Designing a minibinder against a bacterial glycosyltransferase 2-like domain

The starting design is a 92-residue minibinder that lays the edge of its strands against a bacterial glycosyltransferase 2-like domain-containing protein. All structures and effects on binding described here are computed, not measured.

Target sequence: MSNVKISVVIPIYKVERYVAKTIESVQHQDFDSYEIILVDDGSPDNSGKICDQYAASDSRIKVIHKENGGVMSARFAGVDAAEGKYIAFLDGDDRMPPTALSNFYKAMKEKRS

Starting binder sequence: EIFFLINDPNDPSKKVMLVIDPDDEEGKFYLIDKDGETIELDNPDIITKIEEEEVGDDPILTLYLVDGSIALYLESPEKDYKSRIYMFEKPQ

Modelled complex:
């Protein structure tokens, strides 16, 4: 299916110890119509390289590398690249419960109907 | 703090981050632009309604905005991690 419903925007800065689990929490969602936009905000550690490794093996993942500008600048850049009708924010050191996207999408459809 | 992106009420061609601190005793809202500049809100009635409902097992907070848009928030303290997830319609 070619229609992306949700763009998961993840700002990335100094999260090399966490970012793999953060990405995997989205990859393991019980919802399929999403993209992941990883915004590397000029991270000085291995975070950006890890992002590139995940994107190389999953076509739903896009990586933006930019000069450091702070977490808000990274979030804005991710939204500008997003193709989904909905935006979801997740921090690069956090994790998404397995049902979060499907529950959000269900709730949004109910309220917009 | 709760964050979601909206079109600037005073300039719909611009996107700004609406910031809400539900723990703030004064109920302050403010806007942050792409450069990190903070703009204090002149109109505290930007959010017209707040509901909480369980969807599946998740207690989802729904915020209804004065322009008709909707934002969803979930804070889910799991046994191994804490998660804060926001979802909202992409501003035009």
């Amino acid at each position: 299916m070619s229609n992306v419903k949700i763009s998961v925007v993840i700002p990335i800065y100094k999260v090399e110890r966490y970012v793999a689990k953060t990405i995997e929490s989205v990859q393991h969602q019980d919802f399929d119509s999403y993209e992941i936009i990883l915004v590397d905000d000029g991270s000085p550690d291995n975070s950006g390289k890890i992002c590139d490794q995940y994107a190389a093996s999953d076509s739903r993942i896009k990586v933006i590398h930019k000069e450091n500008g702070g977490v808000m600048s990274a979030r804005f850049a991710g939204v500008d690249a997003a193709e989904g009708k909905y935006i979801a924010f997740l921090d690069g050191d956090d994790r998404m419960p397995p049902t979060a996207l499907s529950n959000f999408y269900k709730a949004m459809k109910e309220k917009r109907s | 703090e709760i964050f979601f992106l909206i079109n600037d009420p005073n300039d719909p061609s611009k996107k700004v981050m609406l910031v809400i601190d539900p723990d703030d005793e004064e109920g302050k809202f403010y806007l942050i632009d792409k450069d990190g500049e903070t703009i204090e809100l002149d109109n505290p009635d930007i959010i017209t309604k707040i509901e909480e409902e369980e969807v599946g097992d998740d207690p989802i907070l729904t915020l209804y905005l004065v322009d008709g848009s909707i934002a969803l928030y979930l804070e889910s303290p799991e046994k191994d991690y804490k998660s804060r997830i926001y979802m909202f319609e992409k501003p035009q």

The binder's last strand pairs with the target's strand at Ile87 and Phe89. On one side, binder Leu5, Met17 and Ile32 cover the target helix bearing Met72, Phe76 and Val79. On the other, binder Ile60, Ile70, Leu72, Leu74, Ile85 and Met87 gather around the target's Phe104 and Met108. Each mutant is made from the incumbent, the best design so far, and compared with it. Mutations are always in the binder.

1. Thr62 rests against target Lys111. What does Thr62→Asp do? The score is about level, and the starting design stays. Asp62 finds no steady partner, so the opposite charge nearby yields no salt bridge, while binder Leu63 takes up contact with Lys111.

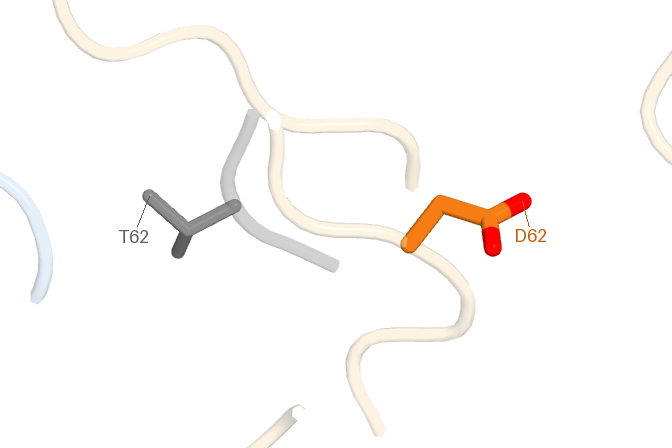
Thr62→Asp, with the old binder laid onto the new pose, shows the old side chain in gray and the new in orange, with no target residue (blue in these close-ups) near enough to draw. These views use one predicted model apiece and draw its polar contacts as dashes; the text follows the consensus of the predictions, so the two can differ.

2. Asp58 hydrogen-bonds to the target's Thr99 and Asn103. How does the longer Asp58→Glu compare? It is expected neither to help nor to hurt. Glu58 keeps the bond to Thr99 and lies against Asn103, apparently an even trade.

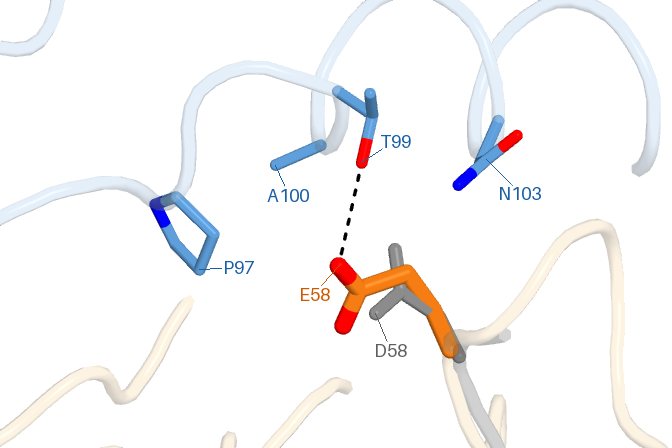
Asp58→Glu is shown with target Pro97, Thr99, Ala100 and Asn103.

3. Leu5 touches target Phe76 and Val79, Val16 grazes Phe76, Ile60 meets Asn103 and Phe104, and Phe88 pairs with the target strand. What comes of Leu5→Ile, Val16→Phe, Ile60→Tyr and Phe88→Trp? The mutant is inferior by the score. Ile5 adds target Phe89 and Trp88 keeps the pairing, but Tyr60 shifts from Asn103 to Ala107, and hydrogen bonds to Asn103 and Thr99 disappear. Extra bulk may unsettle that edge, though no mutation is isolated.

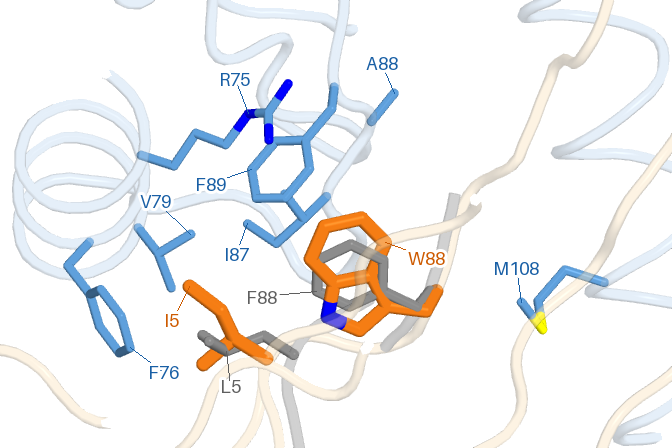
Phe88→Trp and Leu5→Ile are shown with target Phe76, Val79, Ile87 and Phe89.

4. Leu41 and Glu54 have no steady target contact, Thr62 touches Lys111, and Arg84 skims the target near Phe89 and Asp94. Do Leu41→Thr, Glu54→Pro, Thr62→Arg and Arg84→Gly matter? Together they leave the score much the same. Arg62 bonds to the backbone of target Ala107, and the other three make no lasting contact. Binder Asp80 gains a salt bridge as binder Glu51 loses one, so the changes may cancel.

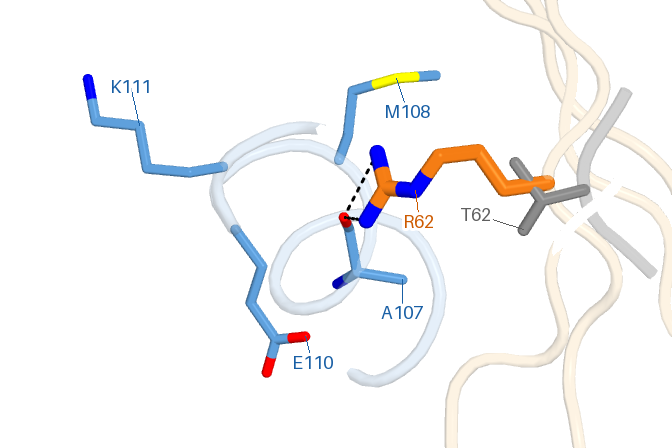
Thr62→Arg is shown with target Ala107, Met108, Glu110 and Lys111.

5. Phe3 and Tyr64 only brush the target, Gly68 makes a backbone hydrogen bond to target Arg112, and Glu89 bridges to that arginine while touching target Tyr86. How do Phe3→Leu, Tyr64→Phe, Gly68→Met and Glu89→Gly fare? They are expected to hurt badly. Met68 has no steady contact and Gly89 hardly any, so both polar links to Arg112 vanish. Moving glycines could also disturb the binder's backbone, since glycine suits tight turns but weakens strands.

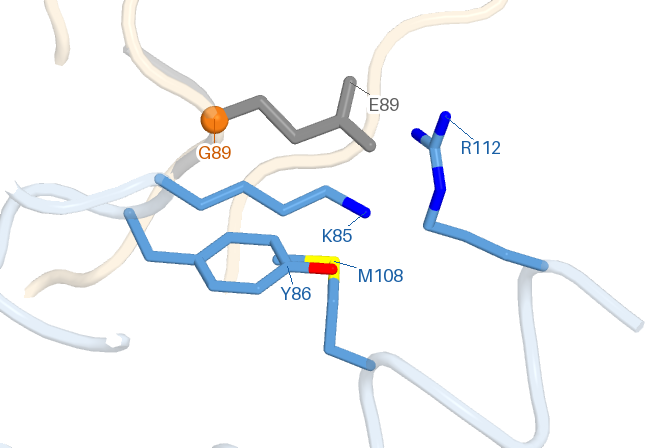
Glu89→Gly is shown with target Lys85, Tyr86, Met108 and Arg112.

6. Leu5 lies on target Phe76 and Val79, Glu53 bridges to Lys111, and Val16 and Arg84 are marginal. What follows from Leu5→Glu, Val16→Met, Glu53→Asn and Arg84→Asp? The score hardly moves. Glu5 keeps both contacts, and Asn53 hydrogen-bonds to Lys111. Glu5 sits near the like charge of target Asp80, but a new bridge from binder Lys34 to that aspartate may compensate.

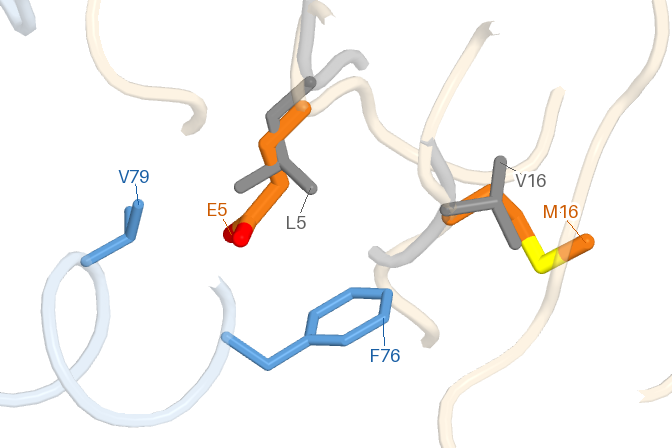
Leu5→Glu and Val16→Met are shown with target Phe76 and Val79.

7. Met17 spans the target's Met72, Arg75, Phe76 and Phe89. Leu72 and Met87 share its Phe104 and Met108, with Met87 also reaching Ile6, Tyr86 and Ala88, and Glu89 bridges to Arg112. What is the effect of Met17→Glu, Leu72→Trp, Met87→Leu and Glu89→Asp? This mutant is far inferior by the score. Glu17 loses Arg75 and Phe89, Trp72 extends to Lys111, Leu87 leaves Ile6, Tyr86 and Met108, and Asp89 keeps the bridge. A charge in a hydrophobic patch and a bulky ring among close-set side chains are plausible causes, neither tested alone.

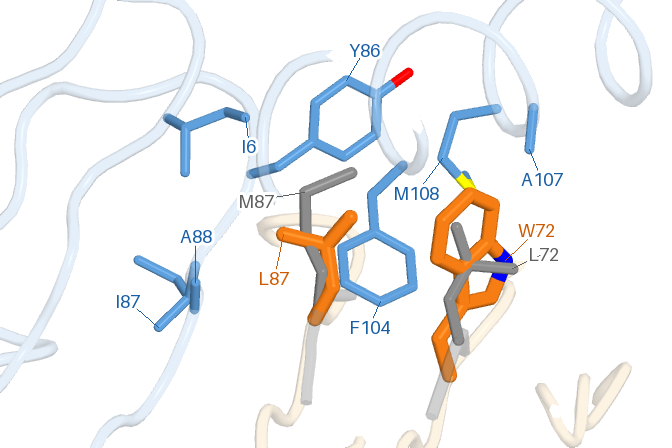
Met87→Leu and Leu72→Trp are shown with target Ile6, Tyr86, Phe104 and Met108.

8. Binder Tyr86 pairs its backbone with target Phe89 and also leans on that residue. What happens with Tyr86→Thr? The mutant is superior by the score and becomes the incumbent. Thr86 keeps only the backbone bond, while binder Leu72 gains target Ala107 and Lys111, and Leu74 gains Pro97. Threonine favors strands, and its smaller size may let the sheet settle more closely.

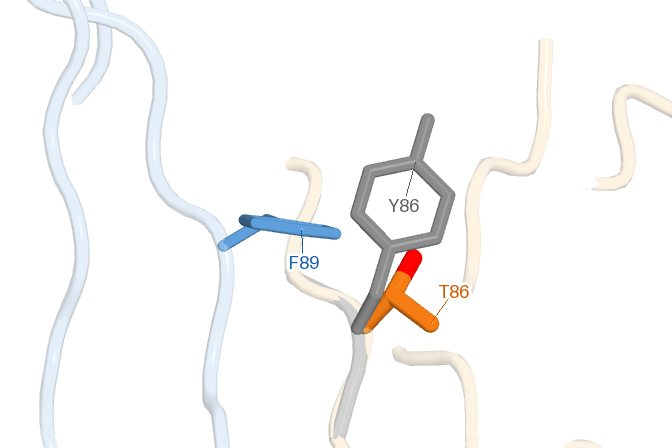
Tyr86→Thr is shown with target Phe89.

9. In this incumbent, Phe3 rests on the target's Met72 and Arg75. How does Phe3→Gln compare? The two are roughly tied, and Phe3 stays. Gln3 hydrogen-bonds to Arg75, which seems to repay the lost nonpolar contact.

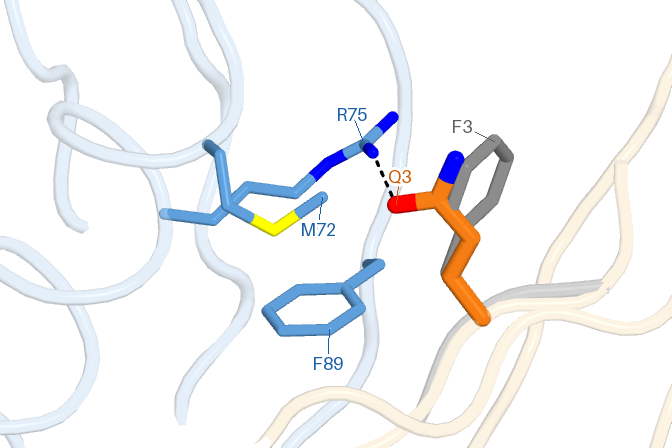
Phe3→Gln is shown with target Met72, Arg75 and Phe89.

10. Lys34, in a loop, lies against target Phe76. Does Lys34→Arg change anything? No clear effect is expected, and the incumbent stands. Arg34 keeps Phe76 and adds a salt bridge to target Asp80. Such bridges often gain little where water competes for the charges.

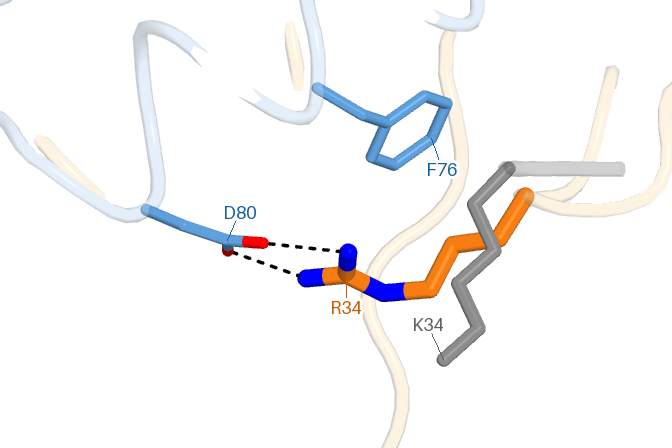
Lys34→Arg is shown with target Phe76 and Asp80.

11. Leu5 and Lys34 both touch target Phe76, Lys82 grazes Asp94 and Arg95, and Met87 sits among the target's Ile6, Tyr86, Ala88, Phe104 and Met108. What do Leu5→Met, Lys34→Arg, Lys82→Tyr and Met87→Leu do together? They are expected to help, and all four pass into the new incumbent. Met5 holds Phe76 and Val79, Arg34 bridges to target Asp80, Tyr82 remains marginal, and Leu87 retains Ile6, Tyr86 and Phe104. The contacts do not explain the gain, and Arg34 alone was neutral. Leu87's presence here suggests that its companions were the trouble in mutant 7.

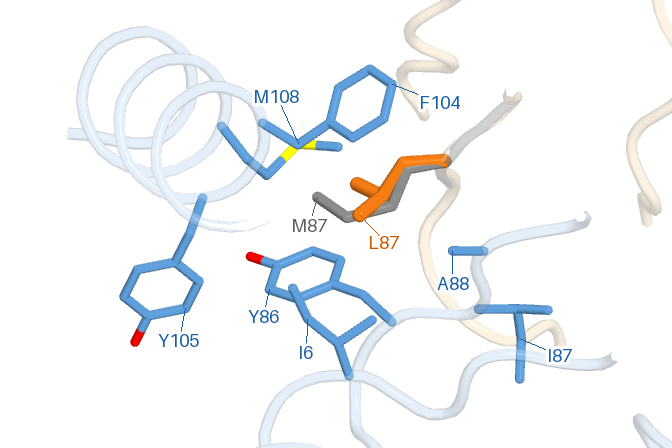
Met87→Leu is shown with target Ile6, Tyr86, Ala88, Phe104 and Met108.

12. Leu72 contacts the target's Phe104, Met108 and Lys111. Where does Leu72→Met rank? It scores about even, so leucine remains. Met72 on the binder keeps all three partners and adds Ala107, suggesting that either medium-sized hydrophobic side chain fills this space adequately.

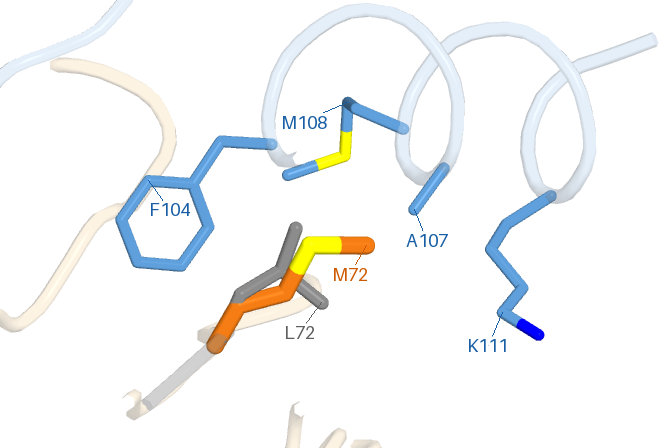
Leu72→Met is shown with target Phe104, Ala107, Met108 and Lys111.

13. Tyr81 lies along target Arg95. What is expected of Tyr81→Lys? It is expected to hurt. Lys81 scarcely reaches Arg95, and binder Ser83 loses both its bond to that residue's backbone and its contact with Pro97, although binder Tyr82 moves in. A ring probably suits arginine's flat, charged group better than another positive charge does.

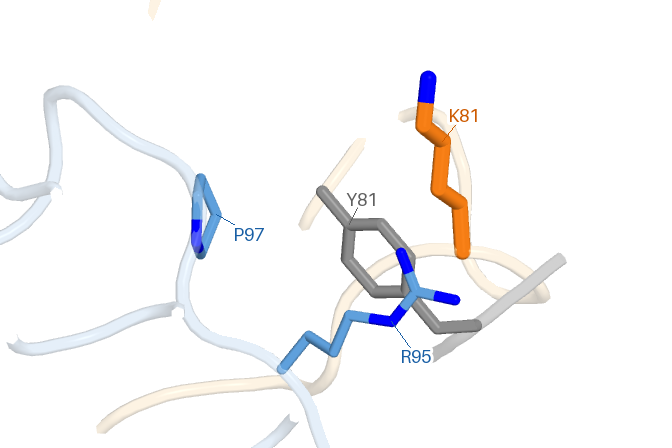
Tyr81→Lys is shown with target Arg95 and Pro97.

14. Arg34 touches target Phe76 and bridges to Asp80, Gly56 grazes Asn103, and Leu74 meets Pro97, Ala100 and Phe104. Lys90 touches target Ile87 and bonds to the backbone at Ala82 and Lys85. How do Arg34→Ile, Gly56→Leu, Leu74→Trp and Lys90→Ile fare? By the score, the mutant is greatly inferior. Ile34 loses the bridge, Trp74 loses Pro97, and Ile90 loses Ala82, while Leu56 adds almost nothing. Hydrogen bonds from binder Val55 and Asp58 also go. Lost polar anchors and crowding probably combine, but their shares are unknown.

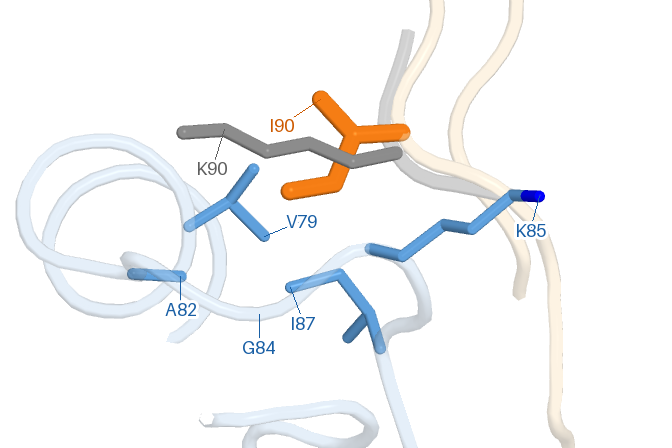
Lys90→Ile is shown with target Val79, Ala82, Lys85 and Ile87.

15. The incumbent still has Tyr81 against target Arg95. What about Tyr81→Trp? The score is essentially unchanged, and tyrosine stays. Trp81 preserves the contact. Set beside the lysine result, this suggests that an aromatic face matters more than the particular ring.

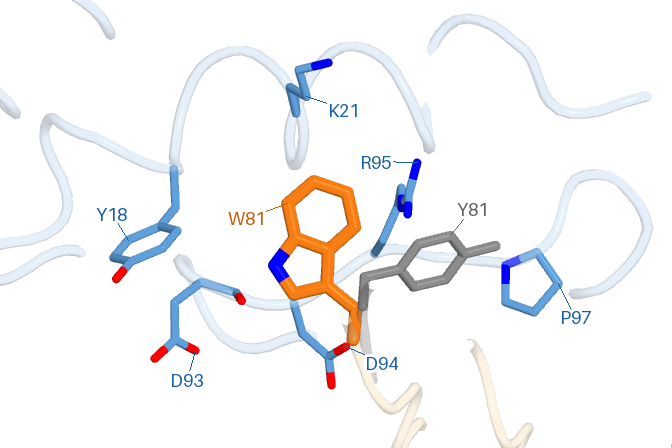
Tyr81→Trp is shown with target Asp94, Arg95 and Pro97.

16. Glu89 touches target Tyr86 and forms a salt bridge with Arg112. What does reversing the charge with Glu89→Lys do? It is expected to make little difference. Lys89 still lies on Tyr86, despite the like charge of Arg112 nearby. The bridge therefore looks dispensable, and its loss alone is unlikely to explain mutant 5.

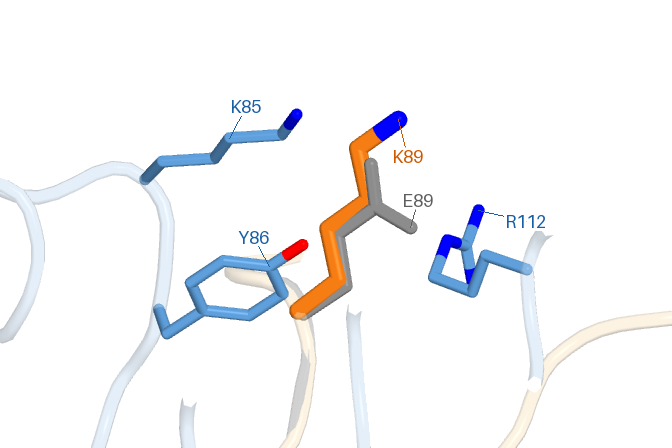
Glu89→Lys is shown with target Lys85, Tyr86 and Arg112.

17. Glu53 forms a salt bridge with target Lys111. How does Glu53→Trp compare? It is inferior by the score. Trp53 lies on Ala107 and Lys111, but the bridge goes, as do binder Leu72's contact with Lys111 and Asp58's bond to Thr99. Since asparagine was tolerated in mutant 6, the site may need a modest polar group more than a charge.

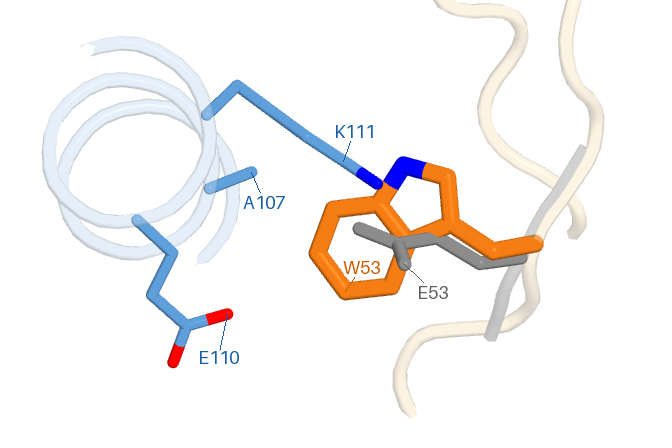
Glu53→Trp is shown with target Ala107, Glu110 and Lys111.

18. Asp57 sits in a loop without steady target contact. Does Asp57→Glu shift the balance? The score stays about where it was. Glu57 likewise finds no partner, as might be expected of a conservative change away from the contact surface.

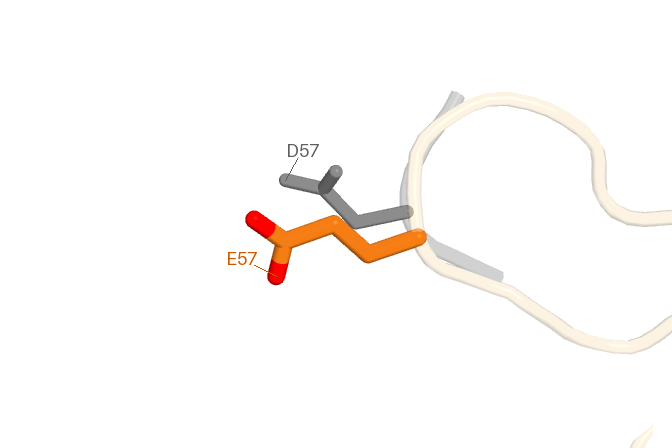
Asp57→Glu is shown with no target residue near enough to draw.

19. Thr62 touches target Lys111, Arg84 skims Phe89 and Asp94, Ile85 meets Met96 and Phe104, and Leu87 reaches the target's Ile6, Tyr86 and Phe104. What results from Thr62→Ser, Arg84→Pro, Ile85→Val and Leu87→Val? The combination is expected to hurt. Ser62 hydrogen-bonds to Lys111 and Val85 keeps its partners, but Val87 trades Ile6 and Tyr86 for Ala88, and binder Ser83 loses its bond to Arg95. Valine may underfill the pocket, and Pro84, which makes no steady contact, may distort the strand.

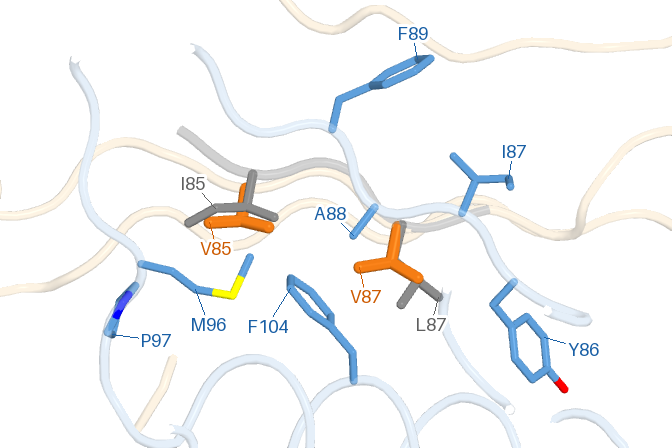
Leu87→Val and Ile85→Val are shown with target Tyr86, Ala88, Met96 and Phe104.

The best design is mutant 11, which carries Tyr86→Thr together with Leu5→Met, Lys34→Arg, Lys82→Tyr and Met87→Leu. It is far superior to the start by the score, and its interface is predicted with confidence.

Final binder sequence: EIFFMINDPNDPSKKVMLVIDPDDEEGKFYLIDRDGETIELDNPDIITKIEEEEVGDDPILTLYLVDGSIALYLESPEKDYYSRITLFEKPQ

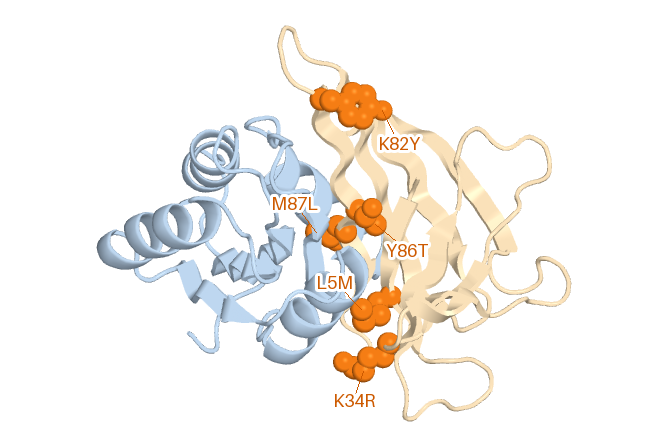
The whole final complex is shown with the target in pale blue, the binder in pale orange and the side chains that differ from the start as orange spheres.

The predictions favor a binder that pairs backbone to backbone with the target's Lys85, Ile87 and Phe89, using binder positions 90, 88 and 86. Threonine is preferred to tyrosine at 86, the only gain traced to a single mutation. Beside this strand, the target's Phe104 and Met108 patch appears to want medium-sized hydrophobic side chains at binder positions 60, 70, 72, 74, 85 and 87. On the other flank, binder Met17 and Met5 cover the helix around target Phe76.

At the rim, the predictions favor an aromatic residue at binder position 81 against target Arg95 and a polar one at 53 near Lys111. The best design also keeps Asp58, Gly68, Ser83 and Lys90 as hydrogen-bonding anchors. Binder positions 3, 57 and 62 seem forgiving, and the salt bridges from 34 and 89 each count for little.

The changes most clearly disfavored are lysine at binder position 81 and tryptophan at 53. With less certainty, because they come in groups, the predictions also argue against large rings at 60, 72 and 74, a charge at 17, replacing Gly68 or Lys90, and putting proline, or valine at 87, into the pairing strand.